Client: The target is competence protein ComFB from Clostridia: MYAIYYFIVLNIIYAGDCKMEKTKKEYVLVNIAEELVRKKARELMADYDICKCEKCFLDVCAIVLNQSDAMYYTTEKGKLLQLLEATDYQFKTDLVVMILQAMKSVKENPKH

The starting minibinder is: NMKERELRRLSKMMKELLEVLKGVKPGEVPEAEKDLIEFLKYFVKIDSEEVIEEFAKEFKPEAVRVMNGFLKRNLSDLMKRIIRTFLNALP

A model of the two together, with the target as the first chain:
């Protein structure tokens, strides 16, 4: 009797789809500081007398990131909390100061 | 009850924010951004999933519509990410 087979297969497909959606990982571990530092370093280095090669850029970013507080998140709400911190004027000022100091260090002793 | 007060305050702030965002003129964008940030700073402090779910049931459709309209303004990349992240955080 083929109808029982088709019924079983259809129920397995629907149950499998539900289980696959529930077992898919939607979790991340992301440090948003990397994006923020990269973006701001690009902006500030563009107007500074410094080598703009990839190595010098990454050296600036690494110096800054090693001094910065980590900004990890695993959820959209956690991401929102970290992004809101980035709107703070003290945070923005501290970031600029760290990047300017790193640019000066890299300019004085490039490792390219 | 604390959850009712949180929901009531969250809902009131959202109603006020949505009216600001609907009527925003180009010169008013910086003040509208401040109002949005103030709302979001309160929103991220709400730990109760029940409050967030009840809030989203009422406000998500209008919030999506109004904030997508606001995204068409000349906003910084950071502000655009904040708005999109908020909309994605609503259940």
């Amino acid at each position: 009797m083929y109808a029982i087979y088709y019924f079983i297969v259809l129920n397995i497909i629907y149950a499998g789809d539900c289980k696959m959606e529930k077992t898919k990982k939607e979790y991340v571990l992301v440090n948003i500081a990397e994006e923020l530092v990269r973006k701001k370093a690009r902006e500030l280095m563009a107007d500074y007398d410094i080598c703009k090669c990839e190595k010098c850029f990454l050296d600036v970013c690494a110096i800054v990131l090693n001094q910065s507080d980590a900004m990890y998140y695993t959820t959209e709400k956690g991401k929102l909390l970290q992004l809101l911190e980035a709107t703070d004027y003290q945070f923005k000022t501290d970031l600029v100061v760290m990047i300017l100091q790193a640019m000066k260090s890299v300019k004085e002793n490039p490792k390219h | 009850n604390m959850k009712e007060r949180e929901l009531r305050r969250l809902s009131k702030m959202m109603k006020e924010l949505l009216e600001v965002l609907k009527g925003v003129k180009p010169g008013e964008v910086p003040e509208a951004e401040k109002d949005l940030i103030e709302f979001l700073k309160y929103f991220v402090k709400i730990d109760s999933e029940e409050v967030i779910e009840e809030f989203a049931k009422e406000f998500k459709p209008e919030a999506v519509r109004v904030m997508n309209g606001f995204l068409k303004r000349n906003l910084s990349d950071l502000m655009k990410r904040i708005i999109r992240t908020f909309l994605n955080a609503l259940p």

Consultant: Every structure here, like every gain, loss or tie, is a computational prediction rather than a measurement.

Client: In the first round, does the binder's I46A variant hold onto the target as well as the start, our reference?

Consultant: No, it is predicted to hold less well. In the reference, loop residue I46 makes a backbone hydrogen bond to target K77. A46 has no stable contact, and the binder shifts, bringing its E62 near the target's similarly charged D88. Alanine has the same backbone, so the larger side chain may help position the loop.

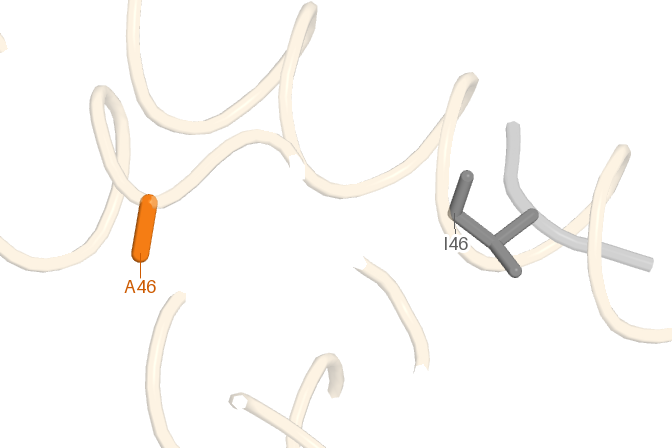
I46A, with the old binder overlaid on the new pose, the old side chain gray and the new orange; target residues, otherwise blue, are too distant to appear. Dashes in these pictures mark polar contacts in a single prediction; a bond that most other predictions lack is treated as absent in the text.

Client: Does binding rise after R81Y?

Consultant: No, predicted binding falls sharply. R81, on binder helix 4, forms a salt bridge with target E35 and rests on L83, though near the positive K79. Tyrosine cannot form that bridge, and its rigid ring may fit poorly, but the variant has no reliable pose to confirm this.

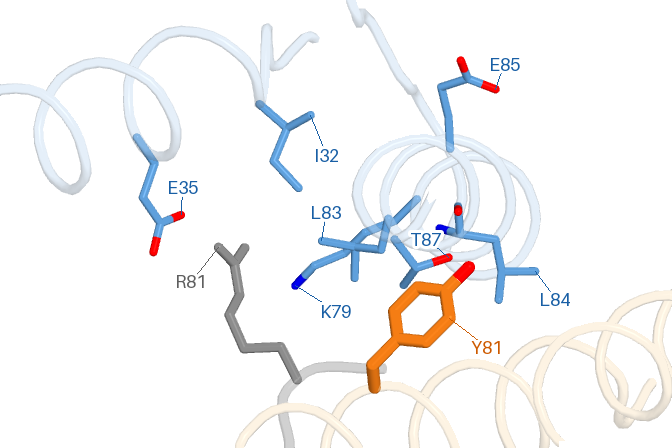
R81Y placed on the earlier pose, with target residues including E35, K79 and L83.

Client: What affinity change is expected for T85K with F86E?

Consultant: A large predicted decrease. On helix 4, T85 nestles among target E76, K79, L80 and L83, while binder F86 covers L80. The variant cannot be placed with confidence. Burying charges against leucines is probably costly, though neither mutation can be blamed separately.

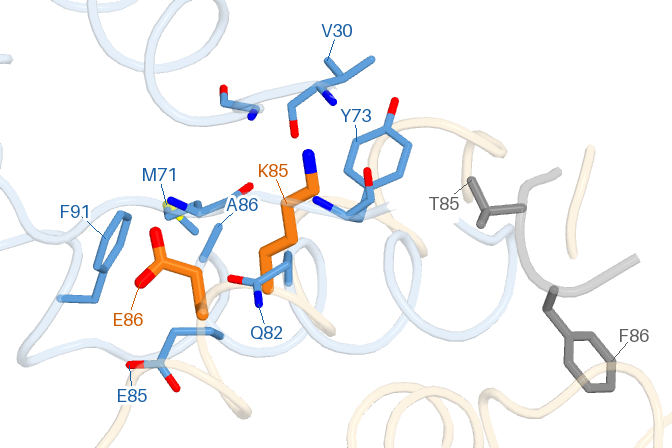
T85K and F86E placed on the earlier pose, with target residues including I32, Y73 and F91.

Client: Consider T85N. Does it raise, lower or preserve binding?

Consultant: It lowers predicted binding. Asparagine keeps none of threonine's contacts, and the binder moves. Being more polar and lacking threonine's methyl group, it may suit the target's leucines less well.

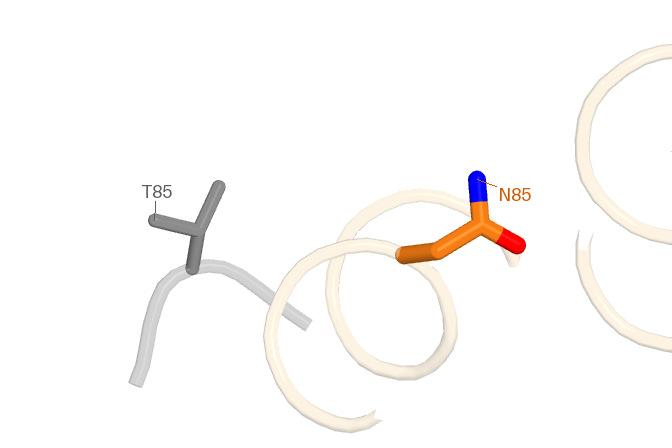
T85N, with the old binder on the new pose and no target residue nearby.

Client: Does the variant with I82T and T85S hold on as well as the reference?

Consultant: No, its modelled hold is weaker. I82, also on helix 4, lies against target L83 and L84, and neither replacement keeps a lasting contact. Both mutations remove nonpolar surface, which plausibly loosens the fit.

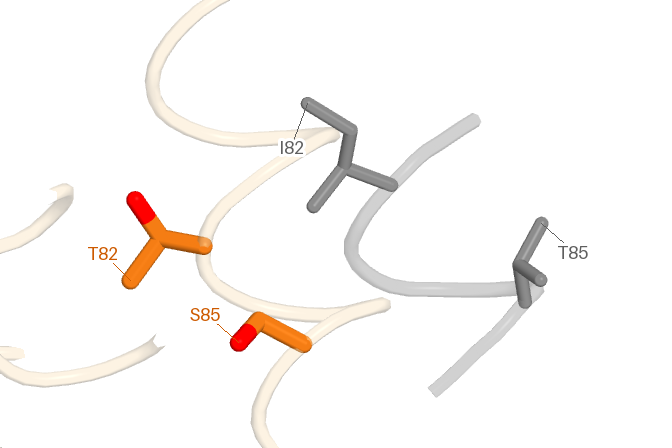
I82T and T85S, with the old binder on the new pose and no target residue in range.

Client: Does binding rise after I37F with T85H?

Consultant: No, computed binding drops steeply. I37, on helix 2, touches target T87. In the variant, the binder shifts and both mutated positions lose their contacts. The rings may be too bulky, but their effects are not separated.

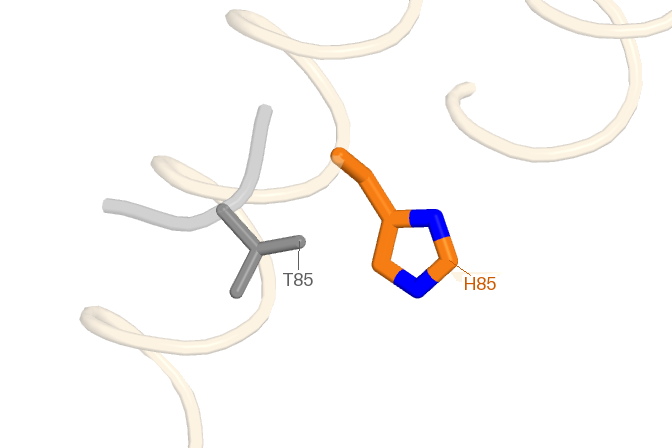
T85H, with the old binder on the new pose and no target residue nearby.

Client: What is the expected affinity change for M2P with R81E?

Consultant: A predicted decrease. Position 2, in helix 1, has no stable target contact before or after. E81 loses arginine's contacts as the binder moves. Proline could disturb the helix, or the charge reversal could hurt; this round cannot distinguish them.

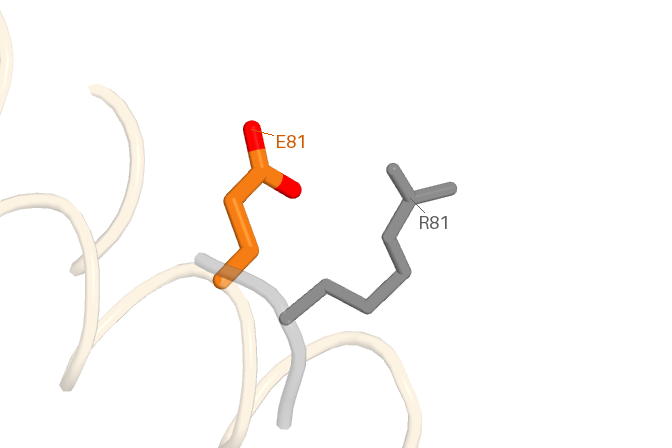
R81E, with the old binder on the new pose and no target residue in range.

Client: Consider V44Q with R81I. Is binding raised, lowered or preserved?

Consultant: Greatly lowered, in the prediction. V44, on helix 2, sits against target L80, L81 and L84, an unpromising place for a polar amide. Isoleucine at binder position 81 cannot pair with target E35. Either could explain why the pose changes and both positions disengage.

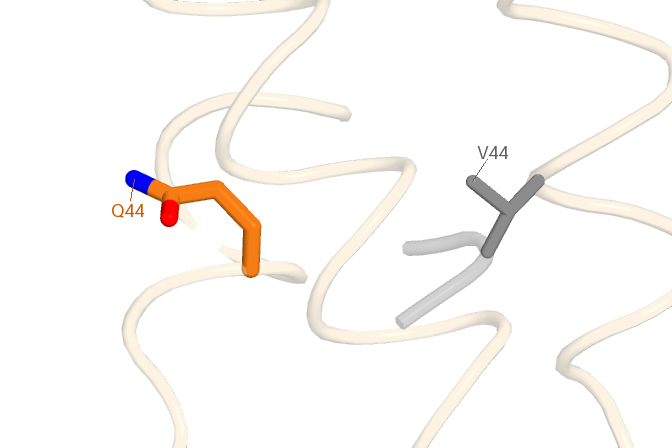
V44Q, with the old binder on the new pose and no target residue nearby.

Client: With T85V and N88E, does the binder hold on as well?

Consultant: No, it is predicted to hold far less well, and no dependable pose emerges. N88, on helix 4, touches target E76, so glutamate there might be repelled. Valine keeps threonine's shape but lacks its hydroxyl, which might also matter.

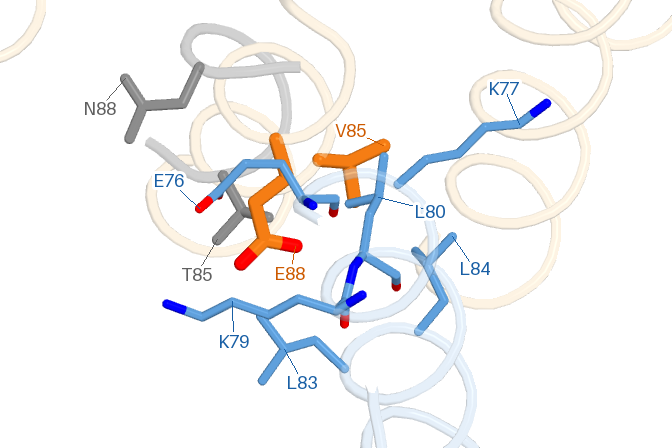
T85V and N88E placed on the earlier pose, with target residues including E76, K79 and L80.

Client: Does binding rise after I82V?

Consultant: No, it is predicted to fall. Valine is only one carbon smaller, yet its position loses contact with target L83 and L84, and the binder resettles. Isoleucine's extra reach seems to matter.

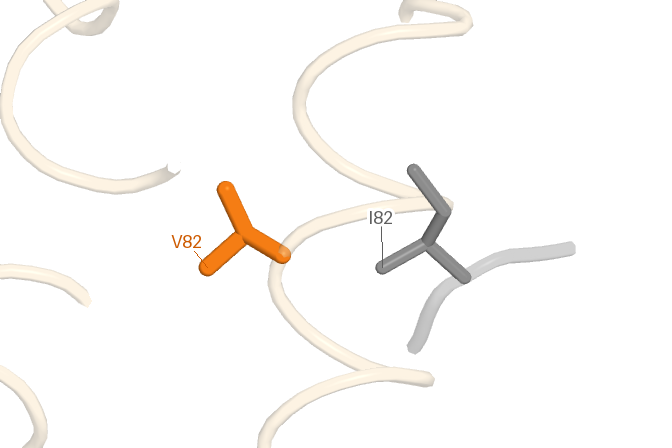
I82V, with the old binder on the new pose and no target residue in range.

Client: What affinity change is expected for R81E alone?

Consultant: A predicted increase, making this the new reference. The pose adjusts, and E81 trades arginine's salt bridge to target E35 for one to K79, while still resting on L83. Turning repulsion from K79 into attraction probably helps. The earlier loss with M2P therefore points to the proline, at least in that combination.

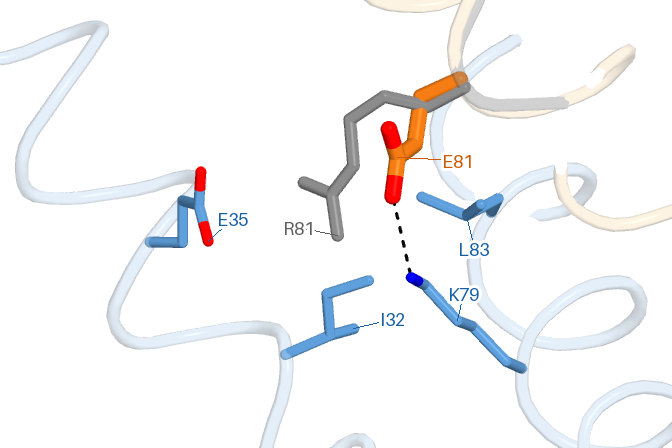
R81E with target I32, E35, K79 and L83.

Client: Consider V24A with L78E. Does the pair raise, lower or preserve binding?

Consultant: It raises predicted binding, and both mutations join the reference. On helix 4, L78 lies against target L83, A86 and T87; E78 instead forms a salt bridge with target K92. Binder E81 now sits near the negative target E35, and binder T85 leaves target E76. Loop position 24 has no lasting contact either way, so the new bridge is the likelier cause, though it is not tested alone.

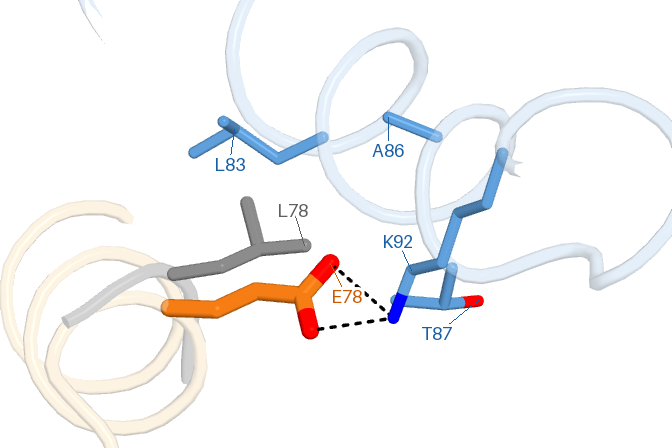
L78E with target L83, A86, T87 and K92.

Client: Does the variant with L40V and I82V hold on as well as that reference?

Consultant: No, its predicted hold is much weaker. Position 40, on helix 2, still meets target L80 and L84, and position 82 still meets L83, although binder A89 loses target E76. These contacts hardly explain so large a drop. Shorter side chains may pack less snugly, consistent with I82V earlier.

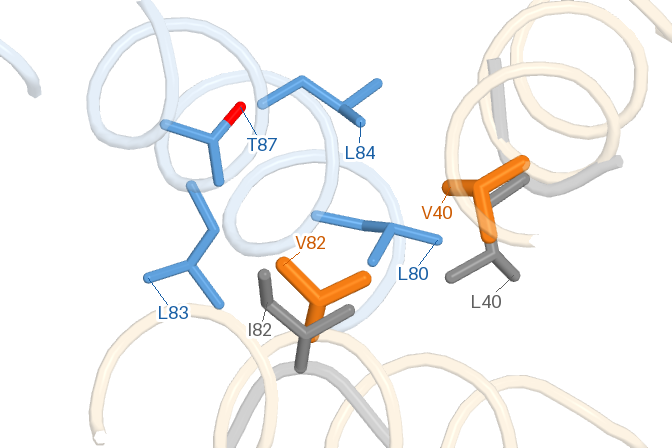
L40V and I82V with target L80, L83, L84 and T87.

Client: Does binding rise after I37Y?

Consultant: No, predicted binding stays about flat, so the reference stands. I37 now touches target L84, and tyrosine reaches T87 as well. There seems to be room for a ring, but little reward.

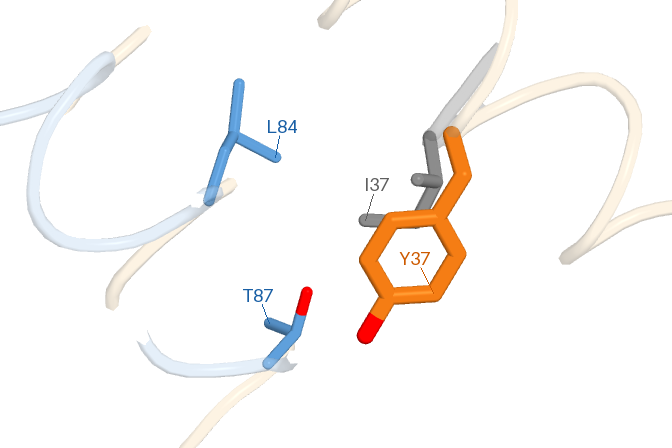
I37Y with target L84 and T87.

Client: What is the expected affinity change for K41T?

Consultant: None to speak of is predicted, and K41 stays. Either side chain at this helix 2 position only grazes target L84, suggesting that it contributes little.

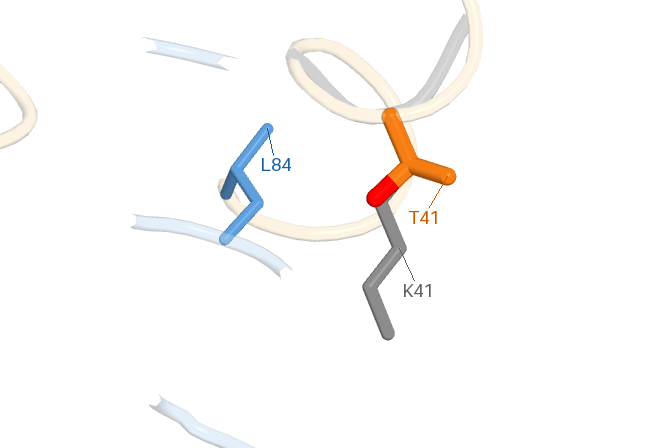
K41T with target L84.

Client: Consider F86Y. Does it raise, lower or preserve binding?

Consultant: It roughly preserves modelled binding and is not carried forward. Both rings lie against target L80, and the added hydroxyl appears merely tolerated.

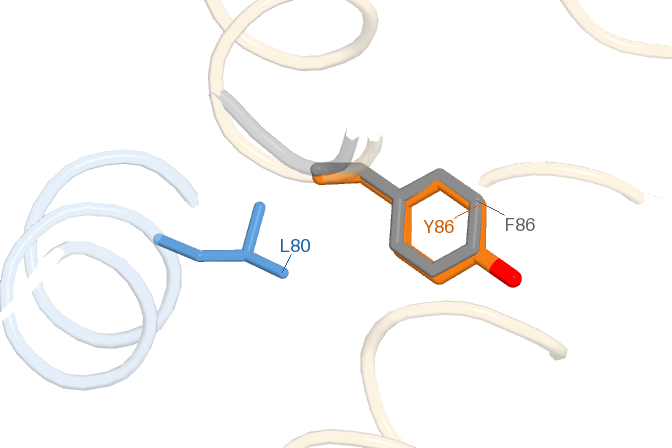
F86Y with target L80.

Client: Which design comes out best?

Consultant: The one carrying V24A, L78E and R81E, predicted to bind far better than the start, with a confidently modelled interface: NMKERELRRLSKMMKELLEVLKGAKPGEVPEAEKDLIEFLKYFVKIDSEEVIEEFAKEFKPEAVRVMNGFLKRNLSDEMKEIIRTFLNALP

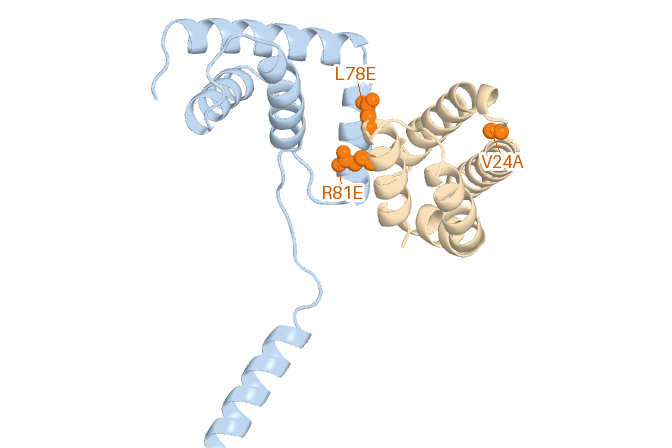
The final complex, with the target pale blue, the binder pale orange and side chains that differ from the start as orange spheres.

Client: What does this target want from a binder?

Consultant: The predictions favor nonpolar cover for target L80, L81, L83 and L84, supplied by binder I37, L40, F43, V44, I82 and F86. Tyrosine is tolerated at 37 and 86. They also favor keeping binder I46, whose backbone bonds to target K77, and the compact T85: every variant replacing it fares worse, though only T85N isolates that position.

Around this core, they favor acidic side chains facing lysines, with binder D77, E78 and E81 pairing with target K39, K92 and K79, respectively. They argue against shortening binder I82 or putting tyrosine at 81. Less certainly, since the mutations come in pairs, they discourage shortening L40, polar or charged replacements at 44 and 86, glutamate at 88 and proline at 2.